# Side-chain swaps in a minibinder against a Pedobacter substrate-binding protein

The starting design was a 64-residue, three-helix minibinder modelled against a substrate-binding domain-containing protein from an unclassified Pedobacter, possibly just one domain of that protein.

Target: MTNDYDSSFKATEHLIQQGCKRIGYLVVNKNLSIGKTRMRGYQDALEKYNIPFSEKLVIDCSNSYEENATIIKAALQELKPDGLFASVERLAFATYYACFDLQLRIPEDLKVIGFSSLEIAPLLNPSLTTMTQPATEIGSQAAQLLFNMLEGEEAVATIQEVVLKSKLYTRKSTEK

Starting binder: SRARLLQRIAEYISYAFIHEIYERGFDDDEVYEAYADLDRYVASGRVTPEELARHVRRLRRLMA

The predicted pose of the binder on its target:
Amino acid sequence: MTNDYDSSFKATEHLIQQGCKRIGYLVVNKNLSIGKTRMRGYQDALEKYNIPFSEKLVIDCSNSYEENATIIKAALQELKPDGLFASVERLAFATYYACFDLQLRIPEDLKVIGFSSLEIAPLLNPSLTTMTQPATEIGSQAAQLLFNMLEGEEAVATIQEVVLKSKLYTRKSTEK
Amino acid sequence: SRARLLQRIAEYISYAFIHEIYERGFDDDEVYEAYADLDRYVASGRVTPEELARHVRRLRRLMA
């Protein structure tokens, strides 16, 4: 598995270090391995900084963008977090829409970080702080190795050097 | 070992599929059901090349 735990921990830690005290966590498919791993990272970062974990701040989203905009708006109004971790990249777009509709300012009213490889993140207003990972190339290499093995070829373990680095790109959405 | 390498291959393939599903914004239940099957299969730790390939081909077809 990748450094997904570490990336999620660092994303949450970044929000804490920027002064957030009440951090919402947006999740989709929380019973999948990726959902469980990212949740653990969020929980452990809160624990490190003695911030109590609250199930109420875990916001269950769907795979539908339109539903998510509604879900996130309701959550922001009820829970009033000062930081939000969009654990799946498309949830960040729904968050920006919800904030626009509610007249909430990013970062002044709500700081936002996302898991994203989206090239548009620096072009958003405000530009979006992201944690990125190189999933596609590593997956392609792994698939090639699989099909080579099915053809009787020996596997080559050259894949590991690319996967292990995720990167935090600090932008305006999490400025103090 | 070969088994550990195969497990790592399966994990990377699985991670790439869910990343692509999220990036493309699929909301198709059949795609997510097929992915959930792959996710459970990889978590079992009993990966074979033939069965892993069946999961890969299924998802590629559904996501085409």
């Amino acid at each position: 598995m990748t450094n997904d735990y570490d990336s999620s921990f660092k994303a949450t830690e970044h929000l804490i270090q920027q002064g957030c005290k009440r951090i919402g966590y947006l999740v989709v498919n929380k019973n999948l391995s990726i959902g469980k791993t990212r949740m653990r990272g969020y929980q452990d970062a809160l624990e490190k900084y003695n911030i109590p974990f609250s199930e109420k701040l875990v916001i269950d989203c769907s795979n539908s963008y339109e539903e998510n905009a509604t879900i996130i708006k309701a959550a922001l109004q009820e829970l009033k977090p000062d930081g939000l971790f969009a654990s799946v990249e498309r949830l960040a777009f729904a968050t920006y829409y919800a904030c626009f509709d509610l007249q909430l300012r990013i970062p002044e009213d709500l700081k936002v970080i996302g898991f994203s490889s989206l090239e548009i993140a620096p072009l958003l207003n405000p530009s979006l702080t992201t944690m990125t990972q190189p999933a596609t190339e590593i997956g392609s290499q792994a698939a090639q190795l699989l099909f080579n093995m099915l053809e009787g070829e020996e596997a080559v373990a050259t894949i590991q050097e690319v996967v292990l680095k995720s990167k935090l790109y600090t932008r305006k959405s999490t400025e103090k | 070992s070969r088994a550990r390498l195969l497990q790592r291959i399966a994990e990377y393939i699985s991670y790439a599929f869910i990343h692509e599903i999220y990036e493309r914004g699929f909301d198709d239940d059949e795609v997510y059901e097929a992915y959930a099957d792959l996710d459970r299969y990889v978590a079992s730790g009993r990966v074979t090349p033939e069965e892993l390939a069946r999961h890969v081909r299924r998802l590629r077809r559904l996501m085409a």

All structures here were predicted, and every effect on binding was judged by computation, not measured.

Binder helix 1 made most of the contacts. Its I9, Y12 and I13 lay along the target helix carrying I138, A142 and L146, while its Y15 hydrogen-bonded to target D4, R38 and Q133. Helix 2 met target L32, S33 and N63, and helix 3 covered target L146, F147 and L150. Each trial was compared with the working design, the best up to that point.

## Trial 1: I13Y

I13Y, in helix 1, was predicted to be strongly deleterious and was dropped. The isoleucine had fitted against target A142, A143 and L146. Tyrosine lost A142, and binder Y15 lost its hydrogen bonds to target D4 and R38. The ring was probably too bulky for this close approach between helices.

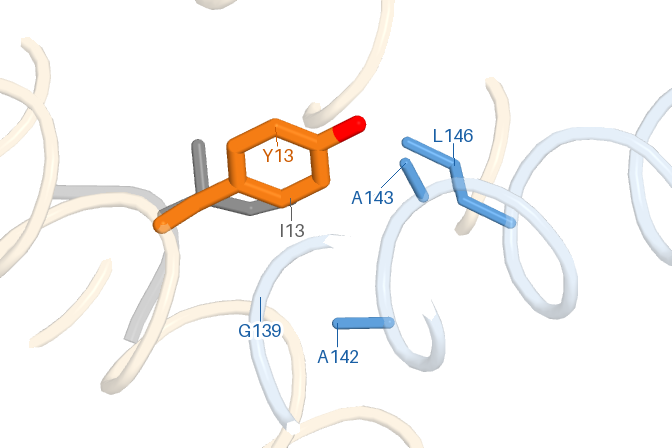
I13Y beside target G139, A142, A143 and L146, with the old side chain gray, the new one orange and the target blue. Throughout, dashed lines are the polar contacts of just the one model drawn; the description keeps to bonds found in a majority of the models.

## Trial 2: L5E and R8D

L5E and R8D, early in helix 1, were predicted to be neutral together and were not kept. Binder L5 had rested on target A155, which glutamate only grazed. Binder R8 had brushed target Q160, while aspartate found no lasting partner. This edge seemed tolerant of negative charge.

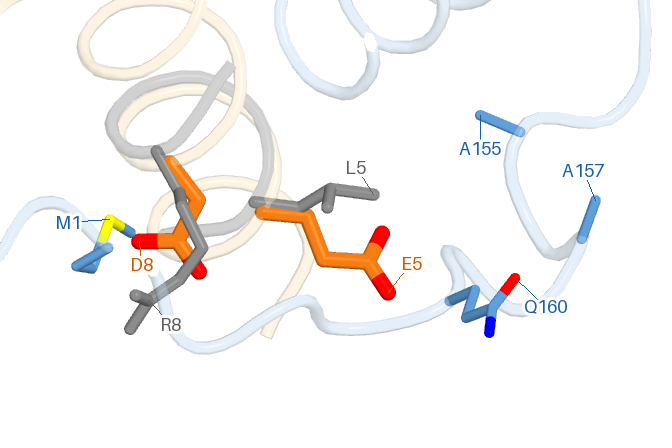
L5E and R8D with target M1, A155, A157 and Q160.

## Trial 3: Y15I and I18Y

With Y15I and I18Y in helix 1, the modelled interaction got stronger, and the pair entered the working design. Isoleucine at 15 gave up the tyrosine's hydrogen bonds and lay against target I34 and L164. Tyrosine at 18 kept target I34 and added L32 and V88, and binder H19 gained a hydrogen bond to target Q133. Broader hydrophobic coverage may have outweighed the lost bonds, though neither swap was tested alone.

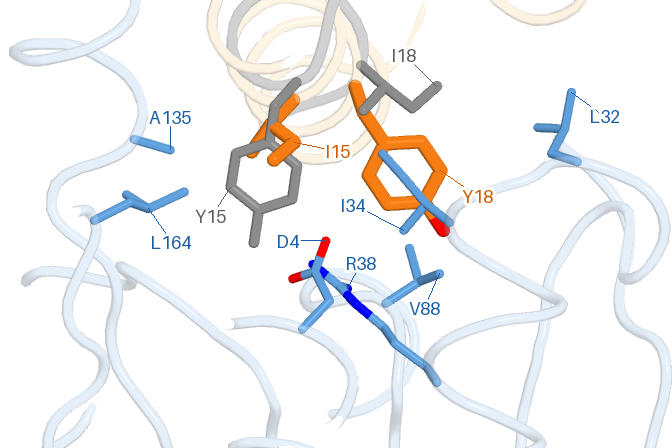
Y15I and I18Y among target D4, L32, I34, R38, V88, A135 and L164.

## Trial 4: D29P

D29P, in helix 2, came out neutral in the calculation and was set aside. Neither residue made a consistent contact with the target. The bond from binder H19 to target Q133 disappeared at no evident cost.

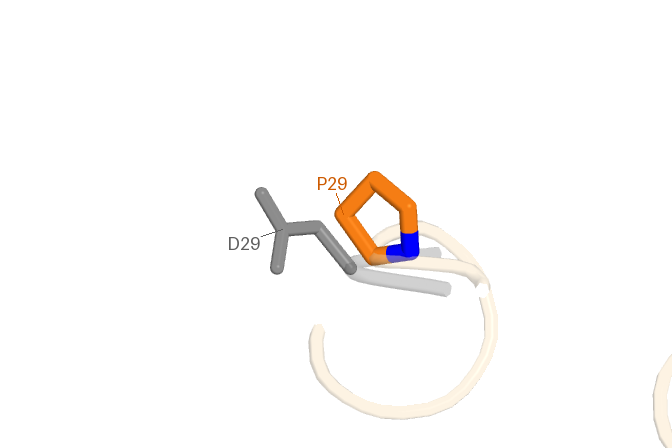
D29P, with no target residue near enough to draw.

## Trial 5: Y18V and D39R

Y18V in helix 1 and D39R in helix 2 underperformed in silico and were discarded. Valine kept target I34 but no longer reached L32 or V88. Binder D39 had hydrogen-bonded to target S33, including its backbone, and arginine lost hold of the target altogether. Aspartate can accept a bond from a backbone amide, which arginine's side chain cannot. Either loss could explain the result.

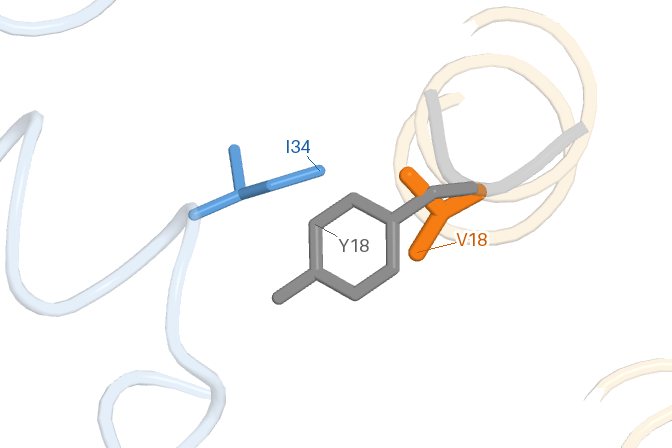
Y18V beside target I34, with the old binder superposed on the new pose.

## Trial 6: Y12E

Y12E, in helix 1, gave a poorer predicted binder, so the tyrosine stayed. Its ring had spanned target I138, I159 and L164, whereas glutamate retained only I138. A shorter, charged side chain presumably made a poor cover for this hydrophobic patch.

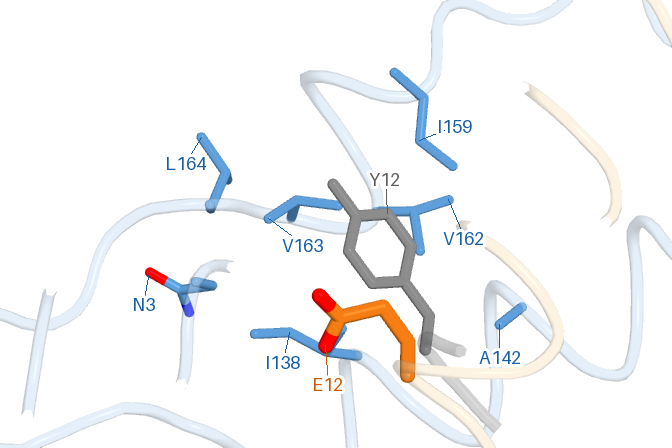
Y12E with target I138, A142, I159, V163 and L164.

## Trial 7: P49V

P49V, in helix 3, left predicted binding about the same and was not adopted. Proline had touched target L150, and valine added M149. Extra hydrophobic contact here brought no evident reward.

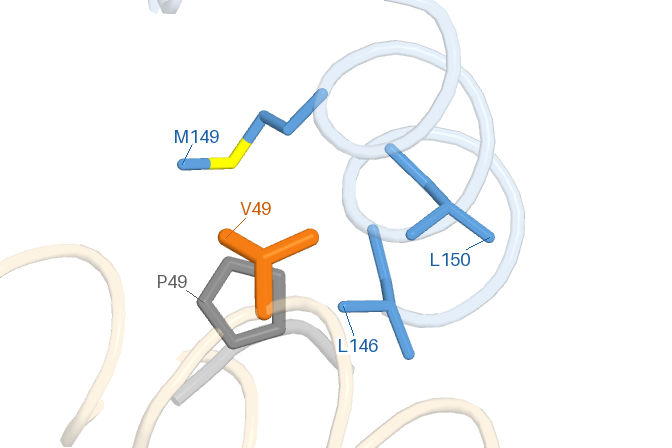
P49V near target L146, M149 and L150.

## Trial 8: Y35R and R60L

Y35R in helix 2 and R60L in helix 3 were strongly disfavored by the calculation and went no further. Binder Y35 had leaned on target L32, and R60 had skimmed target A143 and F147. Neither replacement engaged the target. Uncovering L32 was a plausible cause, but the two swaps could not be separated.

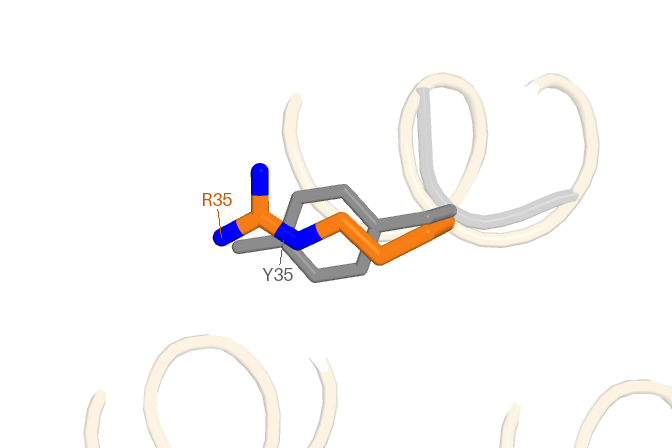
Y35R, with the old binder superposed on the new pose and no target residue within drawing range.

## Trial 9: Y12M and Y18E

The modelled interaction weakened with Y12M and Y18E, both in helix 1, and the tyrosines were retained. Methionine held target I138 and I159 and traded L164 for A142. Glutamate at 18 kept only target I34, losing L32 and V88. Putting a charge beside that nonpolar surface may have been costly, though the methionine could also have contributed.

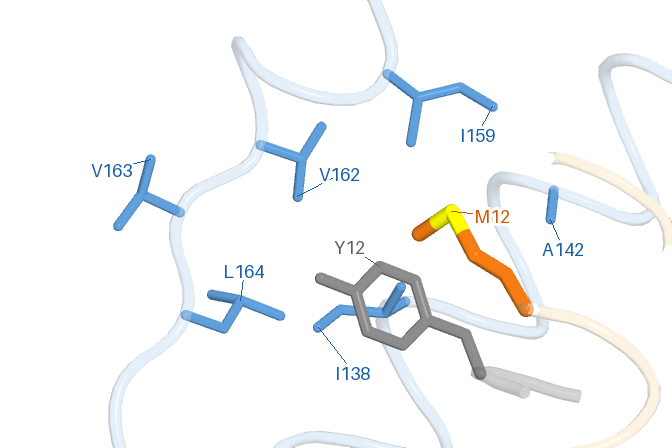
Y12M with target I138, A142, I159, V163 and L164.

## Trial 10: S14N

The calculation was indifferent to S14N, in helix 1, and the working design stood. Serine and asparagine both merely brushed target I34, suggesting that this position mattered little for either small polar residue.

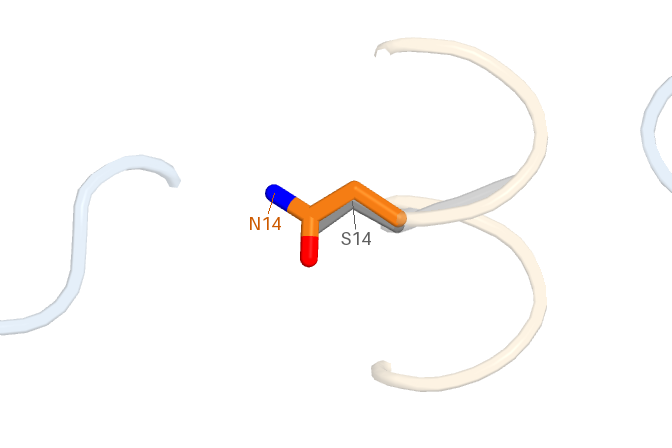
S14N, with no target residue close enough to show.

## Trial 11: F26Y and L52M

F26Y, in the loop after helix 1, and L52M, in helix 3, were predicted to be neutral and were left behind. Both rings at 26 made only glancing contact with target R90. Methionine rested on target L146 as leucine had, so these conservative swaps preserved the local chemistry.

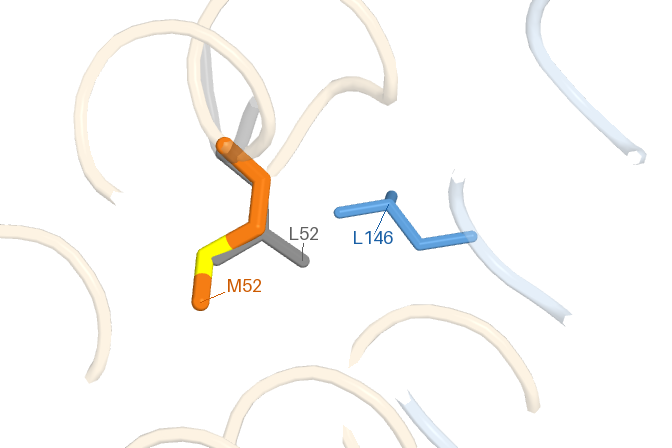
L52M next to target L146.

## Trial 12: A16Y and P49F

A16Y in helix 1 and P49F in helix 3 made a poorer predicted binder and were rejected. Binder A16 had sat lightly over target A135, T136 and G139, and tyrosine extended across G139, S140, A143 and F147. Phenylalanine at 49 added target L146 and M149 to L150. Despite these gains, binder I9 lost target A142, and binder Y12 and I15 lost target L164. One or both rings may have wedged helix 1 out of position.

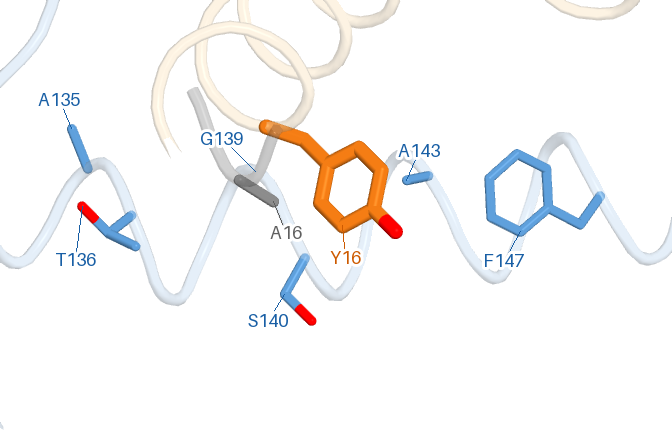
A16Y with target A135, T136, G139, S140, A143 and F147.

## Trial 13: Y18F and Y22S

Y18F and Y22S, in helix 1, performed on a par with the working design in silico and were not carried forward. Phenylalanine kept target I34 and V88 and exchanged L32 for R38, suggesting that the hydroxyl at 18 was dispensable. Serine at 22 lost target V28 but formed a backbone hydrogen bond with target Y65. Binder F26 took up contact with V28, perhaps compensating.

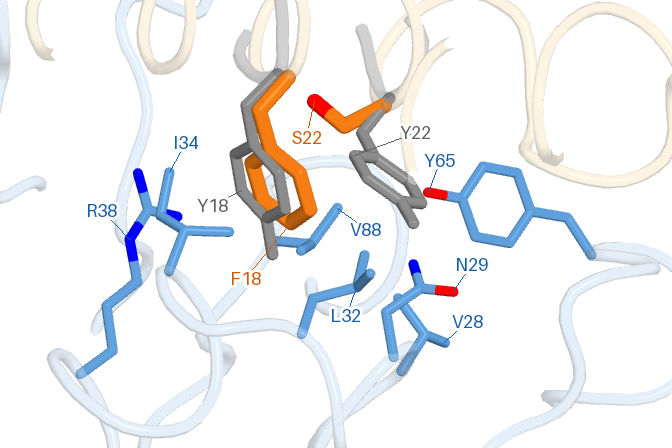
Y18F and Y22S among target V28, L32, I34, R38, Y65 and V88.

## Trial 14: Y35F

Y35F, in helix 2, had no clear effect on predicted binding and was not retained. Phenylalanine lay against target L32 just as tyrosine had. The ring, rather than its hydroxyl, appeared to make that contact.

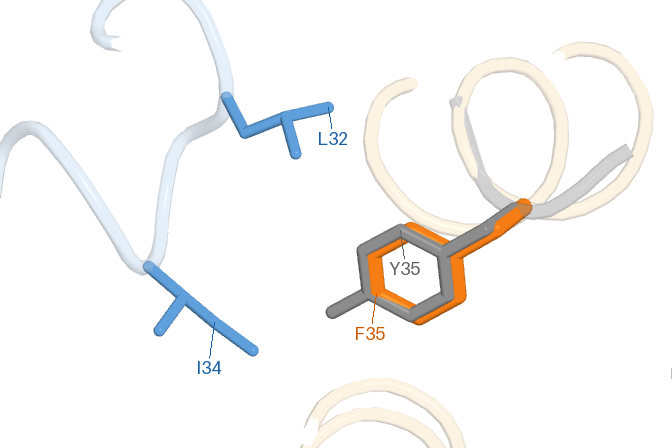
Y35F beside target L32 and I34.

## Trial 15: A16G

A16G, in helix 1, was predicted to be beneficial and joined the working design. Alanine had grazed target A135, T136 and G139, and glycine stayed just in touch with A135 and G139. No contact was gained, and binder I15 lost target L164, so the contacts did not explain the result. Glycine usually destabilizes a helix, but removing the methyl group may have eased a tight fit, consistent with the earlier result involving A16Y.

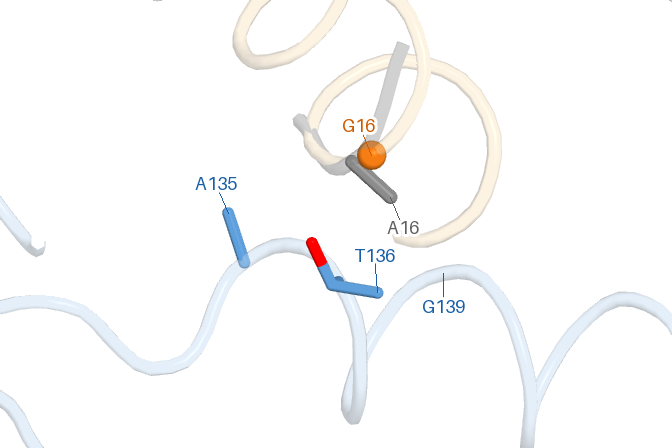
A16G opposite target A135, T136 and G139.

## Trial 16: I9K and F26K

I9K in helix 1 and F26K in the following loop were disfavored by the calculation and were dropped. Lysine at 9 contacted target L145 instead of A142, and binder I13 lost target L146. Position 26 still only skimmed target R90, now with a like charge. Disturbed hydrophobic packing or charge repulsion could have been responsible.

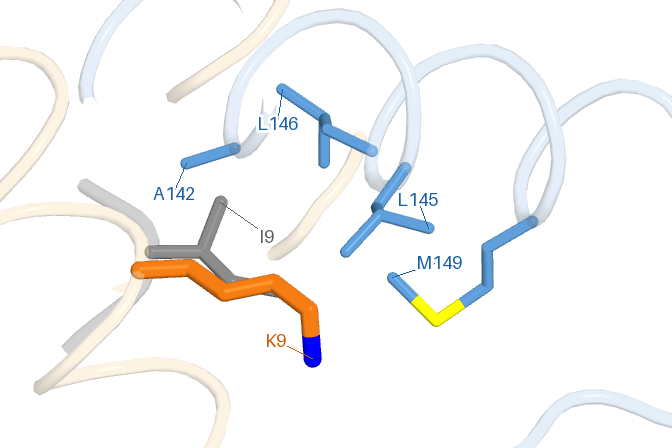
I9K with target A142, L145, L146 and M149.

## Trial 17: D29P

D29P, in helix 2 of the design now carrying G16, was again predicted to be neutral and was not kept. As before, neither aspartate nor proline engaged the target.

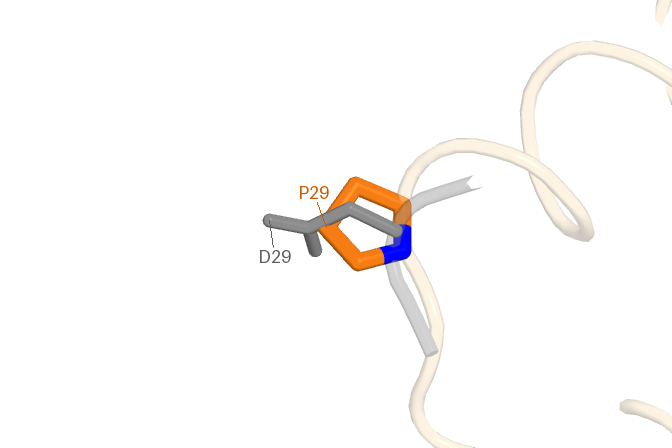
D29P, with no target residue in drawing range.

## The final design

The best design carried Y15I, A16G and I18Y. It was a far better predicted binder than the start, with a confidently modelled interface.

Final binder: SRARLLQRIAEYISIGFYHEIYERGFDDDEVYEAYADLDRYVASGRVTPEELARHVRRLRRLMA

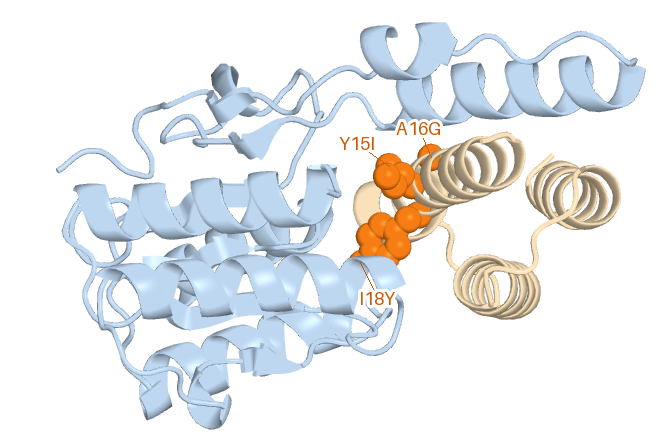
The final complex, with the target pale blue, the binder pale orange and the side chains that differ from the start as orange spheres.

## What this target wants from a binder

The predictions favor a close, largely hydrophobic fit along binder helix 1. That means isoleucine at 13 against target A142, A143 and L146, tyrosine at 12 over target I138, and glycine at 16 opposite target A135 and G139. Around target L32 and I34, they favor isoleucine at 15 paired with an aromatic ring at 18.

With less certainty, since the unfavorable swaps came in pairs, they support keeping isoleucine at 9, a ring at 35 against target L32, and aspartate at 39 bonded to target S33. Helix 3 covered target L146, F147 and L150 in both the first and final models, but enlarging position 49 offered no predicted gain.

The calculations argue against bulk at 13 and probably 16, and against charge at 12 and possibly 9, 18 and 35. Binder positions 5, 8, 14 and 29 tolerated the swaps tried. Overall, the predictions favor side chains sized to the surface they face over simply adding contacts or hydrogen bonds.